Interviewer: The target is a phosphopantetheine-binding protein from Paenibacillus.

Target sequence: MLQTINETVLLILKRNLELDEGDSLELDDDLLLLGINSINFIRIVVDFETEFGFEFGEEELDYNLFRTAGKLIEYIENKLEGVA

Starting binder: SSSSSSSSERRRRLRARLLELQRQFLRQLRRARRARAAGGGEEEEEEAEEGVEEAERELEEYIDFLDEEAA

Computed backbone of the complex, before any changes:
């Protein structure tokens, strides 16, 4: 049984933003306040690519487009639906 | 002597360089992932890791440069 997209996104974010696995991360929390930047966002992107099996586009390397986990989830859902 | 397009062009150049360095970092991380998955051995994994570290360092240094330019 596959984990939900939401659970996977939150796990990857917690791992890369130095949050504990038990910490609460809400879909509308501001990722900039949690420490996302131009560098760790690239690590997060690669982790998403590995888990979900698609590659981010060049124009989608701007973390300001993804201020919240909810925005990332929405993006990933759209990419996975478009693969079909 | 009004060159407002020159200032916008400089800003675009600075951003394009940032994106280039981010892409280099992304490619090095993808390379390291492939090296680990292929089971190519400790030497190939070390070379890929060194590439990641160098690309990350270049990106960090450029971000510091951009912060100085904005000051």
């Amino acid at each position: 049984m596959l984990q939900t997209i939401n659970e996977t996104v939150l796990l990857i974010l917690k791992r890369n933003l130095e949050l504990d696995e038990g910490d609460s991360l809400e879909l509308d929390d501001d990722l900039l306040l949690l420490g996302i930047n131009s560098i760790n966002f690239i690590r997060i992107v690669v982790d998403f690519e590995t888990e979900f099996g698609f590659e981010f586009g060049e124009e989608e390397l701007d973390y300001n487009l993804f201020r919240t986990a909810g925005k990332l989830i929405e993006y990933i859902e759209n990419k996975l639906e478009g693969v079909a | 002597s009004s060159s407002s397009s020159s200032s916008s062009e400089r800003r675009r150049r600075l951003r394009a360089r940032l994106l280039e360095l981010q892409r280099q970092f992304l490619r090095q991380l993808r390379r390291a992932r492939r090296a680990r998955a292929a089971g190519g051995g400790e030497e190939e994994e070390e070379e890929a890791e060194e590439g990641v570290e160098e690309a990350e360092r270049e990106l960090e240094e450029y971000i510091d440069f951009l912060d100085e330019e904005a000051a």

Designer: Structures and outcomes alike are computed rather than measured, with a model scoring each interface.

Interviewer: The first round changes the binder with R30K and E56D. How does it fare?

Designer: It scores below the starting design. On the binder's first helix, Lys30 keeps the salt bridges to target Glu49 and Glu55. On the second, Asp56 still pairs with target Arg43 but loses the contact with Ile39. Both charges are preserved, so side-chain reach and shape may matter.

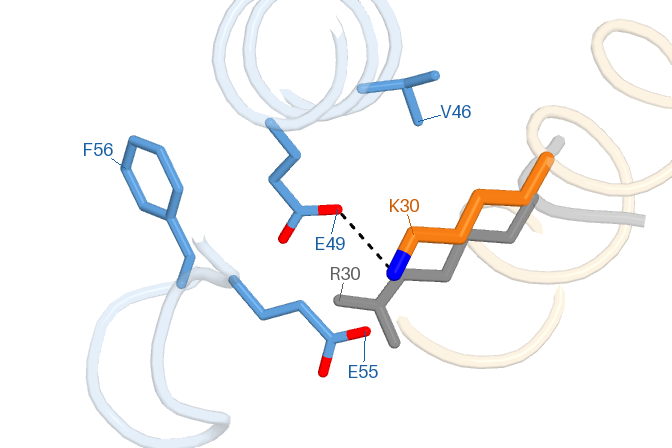
R30K beside target Glu49 and Glu55, with the old side chain gray, the new one orange and target residues blue. Each close-up shows one of several predicted models, with close polar atoms joined by dashes; the text goes by what most predictions agree on, which may be fewer bonds.

Interviewer: What about Q22M, R30S and E56R?

Designer: That scores far below the start, and the model cannot place the binder reliably. Plausibly, serine forfeits the salt bridges of binder Arg30, while Arg56 brings a positive charge toward target Arg43.

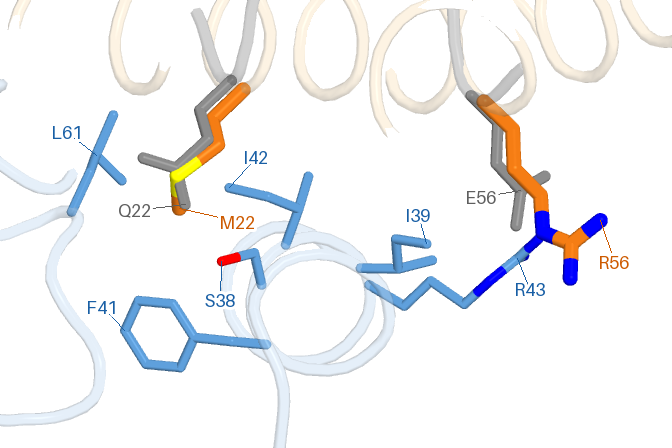
Q22M and E56R, with target Ser38, Ile39, Ile42 and Arg43.

Interviewer: And Q22M with A32L and I63M?

Designer: This scores above the start and becomes the incumbent, carrying all three changes forward. Binder Met22 trades glutamine's hydrogen bond to the backbone of target Ser38 for packing against that residue, and still meets Ile42. On the second helix, Met63 keeps target Ile39 and also reaches Asn37. Binder Leu32 makes no lasting contact. Flexible, nonpolar methionines may fit this surface well, though no single change can take the credit.

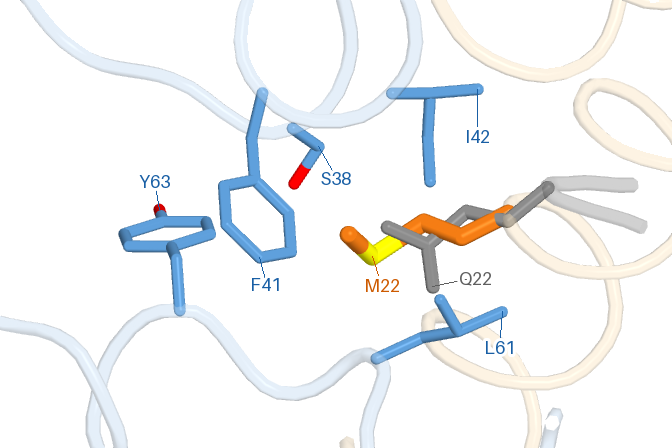
Q22M among target Ser38, Phe41, Ile42 and Leu61.

Interviewer: How do L29N and E56Y compare?

Designer: They score below the incumbent. Leu29, on the binder's first helix, lies against target Arg43 and Val46, whereas asparagine touches only Val46. Binder Tyr56 rests on target Ile39 and Arg43 but cannot form glutamate's salt bridge. Binder Phe25 and Leu26 also lose some contacts, suggesting that the hydrophobic center is disturbed despite new packing elsewhere.

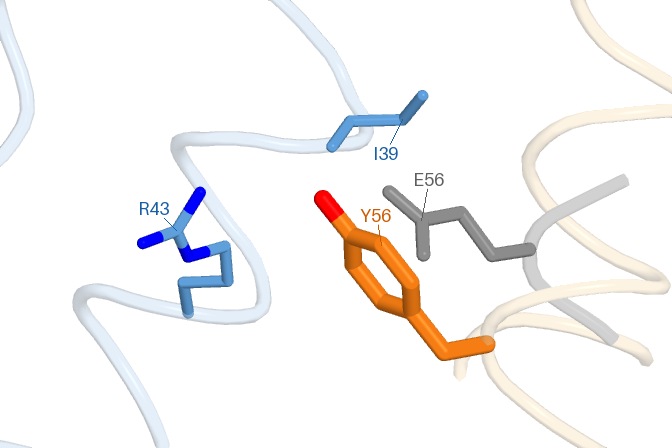
E56Y next to target Ile39 and Arg43.

Interviewer: What happens with L18V, E56L and L59F?

Designer: The score falls below the incumbent's. Binder position 18 only grazes target Ser38 either way, and Phe59 covers target Ser38 and Ile39 as leucine does. Leu56 keeps target Ile39 without the bridge to Arg43, and binder Arg23 loses several contacts. Those losses might contribute, as might the extra bulk at 59.

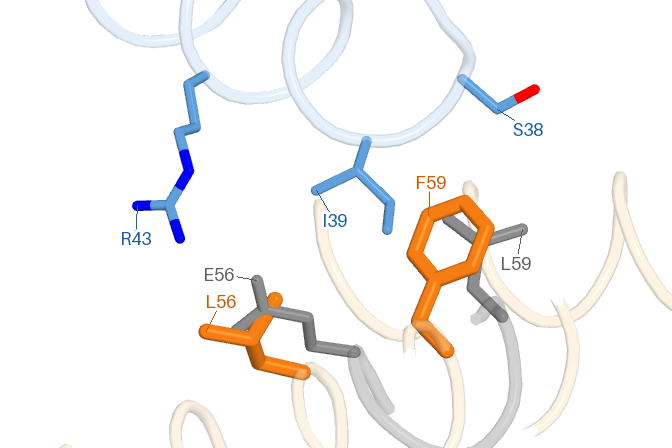
L59F and E56L, with target Ser38, Ile39 and Arg43.

Interviewer: Next come R23A and R33V. What is the result?

Designer: They score about level with the incumbent, which stays. On the first helix, Ala23 still touches target Glu58 but gives up a hydrogen bond to its backbone, the bridge to Glu59 and packing on Leu61. Val33 merely brushes target Val46 and Thr50, where arginine hydrogen-bonds to both and pairs with Glu49 and Glu55. Binder Met22 gains target Leu61, but the contacts do not really explain why so much can go at so little cost.

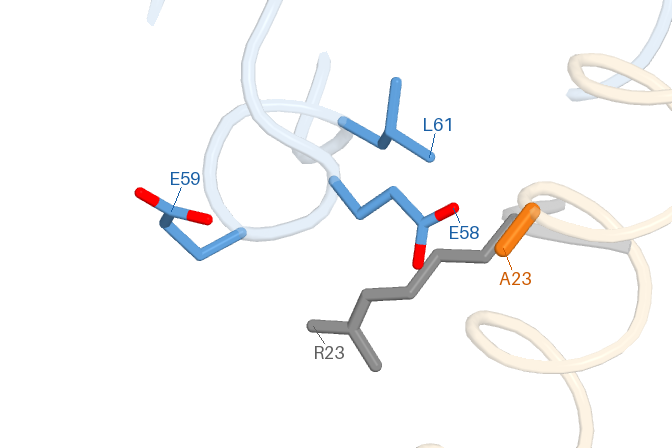
R23A near target Glu58, Glu59 and Leu61.

Interviewer: Where do R30I, L59Y and E60P land?

Designer: Far below the incumbent, with no dependable bound structure. Isoleucine cannot reproduce the salt bridges of binder Arg30 or its hydrogen bond to the backbone of target Phe56. Proline may also distort the second helix where binder positions 59 and 60 meet target Ile39.

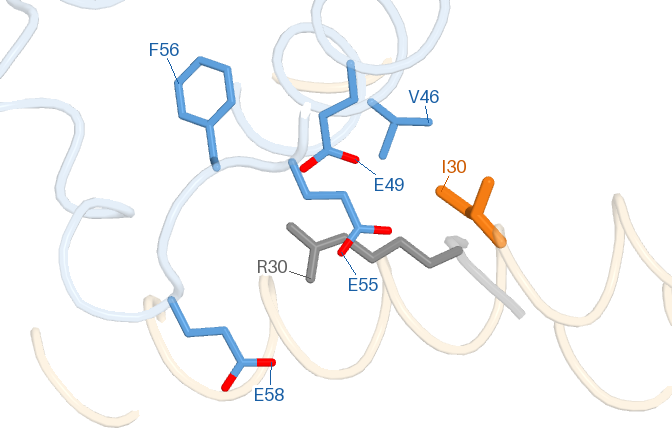
R30I, with the variant laid onto the earlier design's pose, near target Glu49, Glu55 and Phe56.

Interviewer: What do F25K and R33H do?

Designer: The pair scores far below the incumbent. Phe25, on the binder's first helix, spans target Ile39, Ile42 and Arg43, while lysine reaches only Ile42. Binder His33 retains just the hydrogen bond to target Thr50. Since the round with valine at 33 holds level, the likelier cause is putting a charge in place of a ring on a hydrophobic patch.

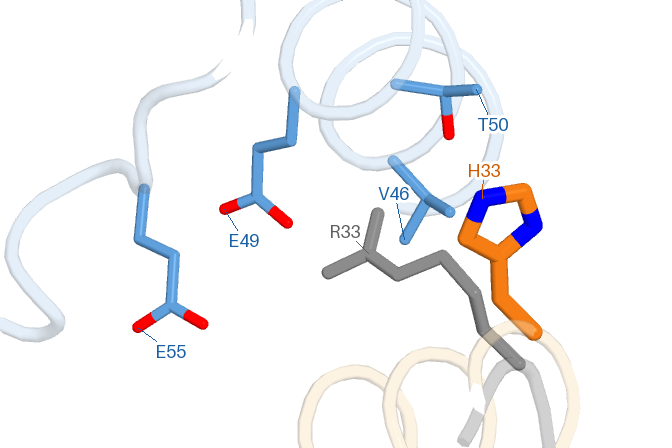
R33H with target Val46, Glu49, Thr50 and Glu55.

Interviewer: How about S2P and L19Y?

Designer: This variant scores above the incumbent and replaces it, so both changes carry forward. Leu19, on the first helix, hardly reaches target Leu61. Tyrosine packs against target Asp62 and hydrogen-bonds to it, a natural role for a long ring tipped with a hydroxyl. Binder Pro2 sits in a loop without a stable target contact. That points toward Tyr19, although the changes are not tested separately.

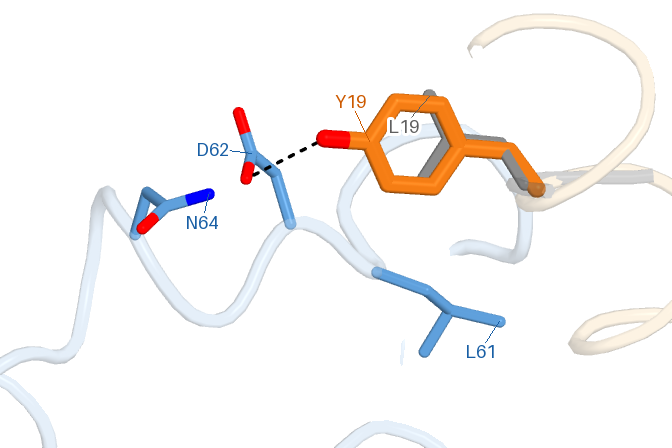
L19Y beside target Leu61, Asp62 and Asn64.

Interviewer: What follows from F25R and R30H?

Designer: A score far below the new incumbent's, and the binder sits differently on the target. Arg25 holds none of phenylalanine's contacts. His30 only skims target Val46, Asp47 and Thr50, without arginine's bridges to Glu49 and Glu55. Losing a hydrophobic anchor and a charged one together may be what shifts the pose.

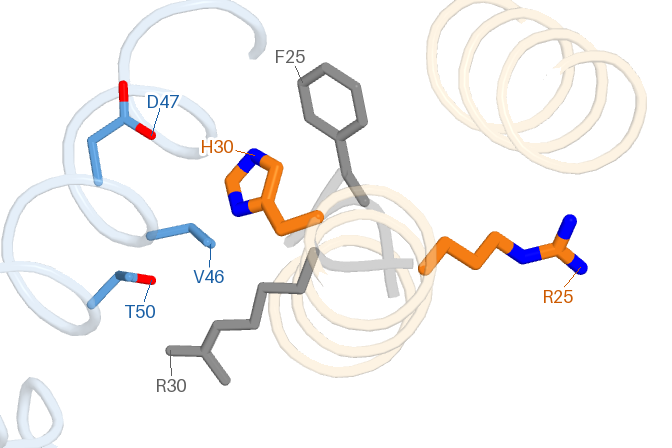
R30H and F25R, with the old binder laid onto the new pose, near target Val46, Asp47 and Thr50.

Interviewer: And the combination of F25Q, L26V and L29F?

Designer: It comes in far below the incumbent. Binder Gln25 keeps target Ile42 but loses Ile39 and Arg43. Val26 retains leucine's partners, target Ile42 and Leu61, while Phe29 keeps target Ile42 and Val46 but loses Arg43. These neighbors form the middle of the binding face, so a polar group and two altered shapes probably spoil its fit.

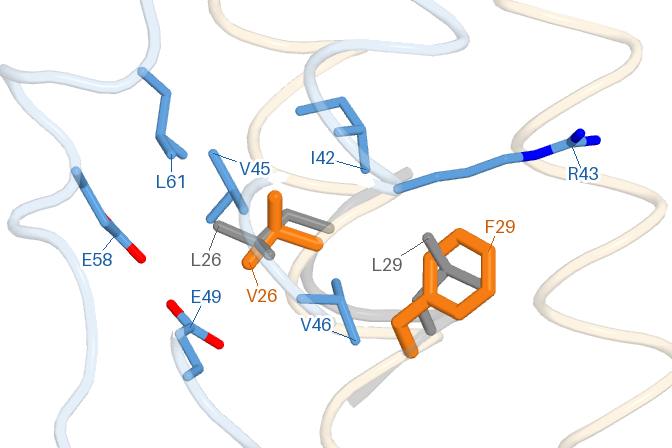
L26V and L29F among target Ile42, Arg43, Val46 and Leu61.

Interviewer: How does S3A with R23A turn out?

Designer: It scores about even with the incumbent, and neither change is kept. Binder position 3 is in a loop and has no persistent target contact. At 23, arginine now only packs against target Glu58, which alanine also does, and binder Met22 picks up target Leu61. The long charged side chain appears unnecessary.

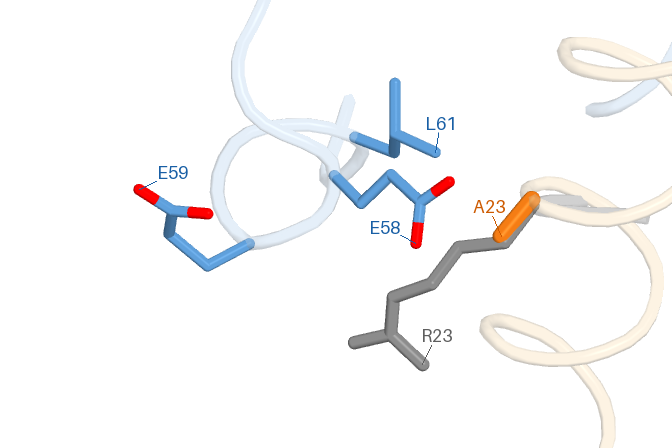
R23A alongside target Glu58, Glu59 and Leu61.

Interviewer: What about F25L and R33K?

Designer: Together they score below the incumbent. Binder Leu25 preserves packing on target Ile39 and Ile42 but misses Arg43. Lys33 swaps arginine's polar network for contact with target Val46 and a bridge to Asp47. The drop is smaller than in rounds with polar residues at 25, which suggests leucine partly substitutes for the ring, though the accompanying changes differ.

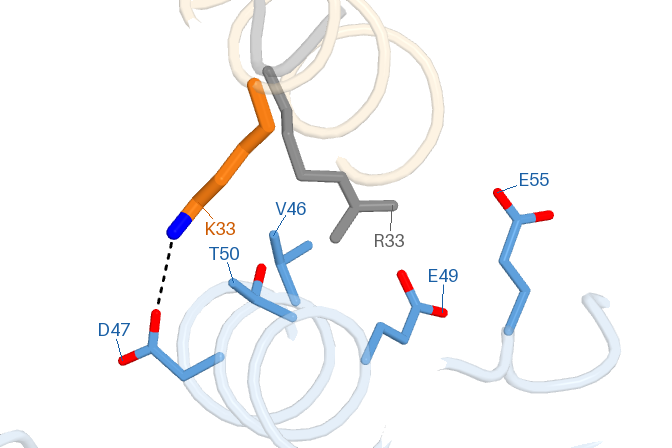
R33K with target Val46, Asp47, Glu49 and Glu55.

Interviewer: Where does R27K with L29N come out?

Designer: Below the incumbent. On the first helix, Lys27 fails to hold arginine's salt bridge to target Glu58. Asn29 keeps target Val46 but loses Ile42 and Arg43, and binder Phe25 slips off target Ile39. Both rounds containing L29N show that slip, consistent with a small polar residue being poorly suited to this hydrophobic site.

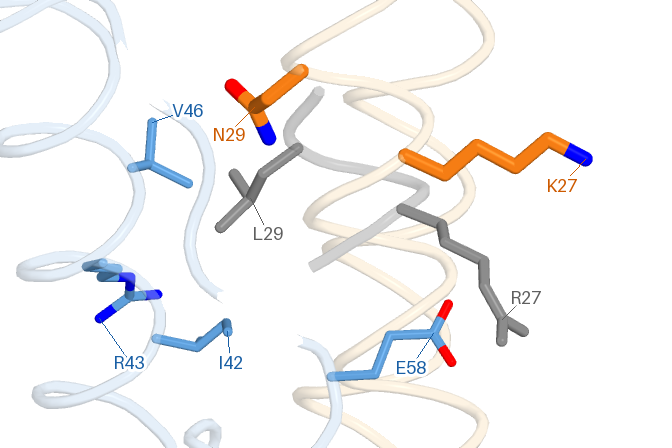
L29N and R27K, with target Ile42, Arg43, Val46 and Glu58.

Interviewer: What is the effect of R23K and E56F?

Designer: The score roughly matches the incumbent's, so the design stays as it is. Binder Lys23 touches target Glu58 and adds Leu61. Phe56 stays against target Ile39 while giving up the bridge to Arg43. That bridge therefore seems dispensable here, which cautions against blaming earlier drops on its loss alone.

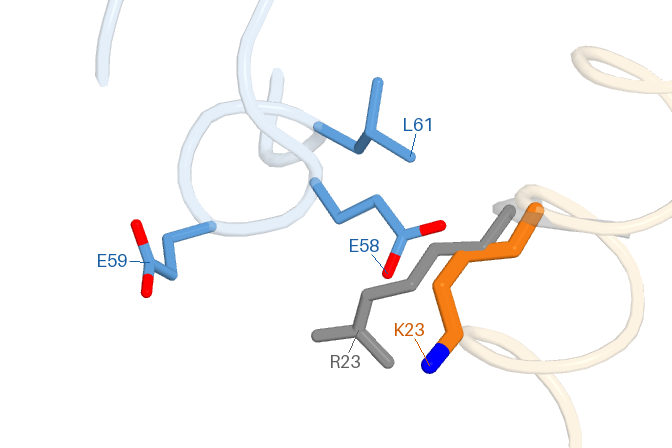
R23K near target Glu58, Glu59 and Leu61.

Interviewer: And L26A with L29F?

Designer: That variant scores below the incumbent. Binder Ala26 still touches target Ile42 but no longer reaches Leu61. Phe29 meets target Arg43 and Val46 while losing Ile42, and binder Phe25 loses target Arg43. A larger residue at 29 apparently does not make up for a smaller one at 26.

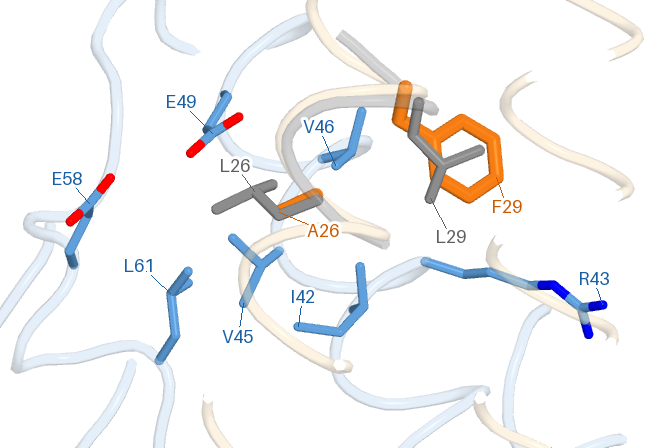
L26A and L29F beside target Ile42, Arg43, Val46 and Leu61.

Interviewer: How do M22F, R30Y and E60K fare?

Designer: They score far below the incumbent, and the placement is too uncertain to read new contacts. Tyrosine removes the charge that binder Arg30 offers target Glu49 and Glu55. A rigid Phe22 might crowd target Ser38 and Ile42, and Lys60 reverses a charge beside target Ile39. Any of these could contribute.

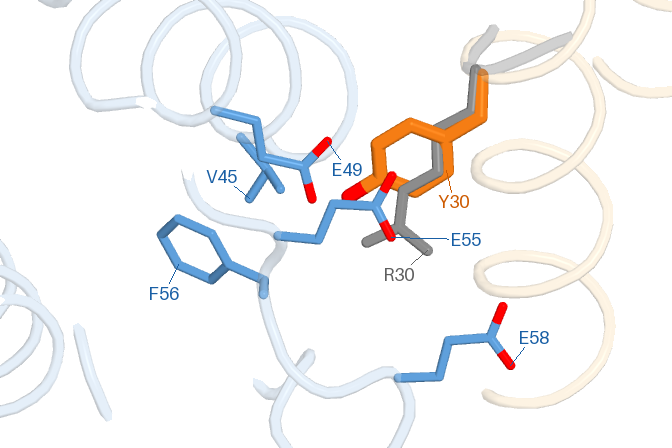
R30Y, with the variant laid onto the earlier design's pose, near target Glu49, Glu55 and Phe56.

Interviewer: Which design is best overall?

Designer: The one carrying S2P, L19Y, Q22M, A32L and I63M. It scores far above the start, and its interface is predicted with confidence.

Final binder: SPSSSSSSERRRRLRARLYELMRQFLRQLRRLRRARAAGGGEEEEEEAEEGVEEAERELEEYMDFLDEEAA

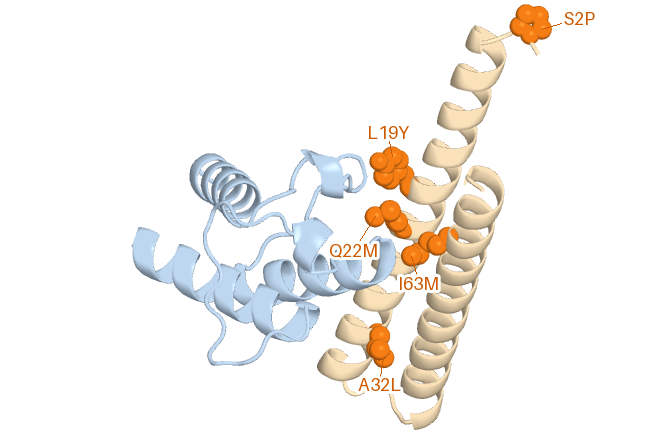
The whole final complex, with the target pale blue, the binder pale orange and side chains that differ from the start as orange spheres.

Interviewer: What does this target want from a binder?

Designer: The predictions favor a hydrophobic center on the first helix, with Phe25, Leu26 and Leu29 covering target Ile39, Ile42, Arg43, Val46 and Leu61. Beside it, they favor Arg30, which pairs with target Glu49 and Glu55 and hydrogen-bonds to the backbone of Phe56. Every round altering one of these four binder positions scores lower, although each includes other changes.

Around that center, the higher-scoring designs place flexible methionines at binder positions 22 and 63, against target Ser38 and Ile42 and against Asn37 and Ile39 respectively. The best also has a tyrosine at 19 that can hydrogen-bond to target Asp62. Binder positions 23, 33 and 56 look more forgiving, since each accepts at least one uncharged replacement in a round that holds level. A modelled salt bridge is thus not enough to show that a residue matters.

The predictions argue against polar or charged residues at binder position 25, asparagine or a bulky ring at 29, a smaller side chain at 26, and replacing Arg30, even with lysine.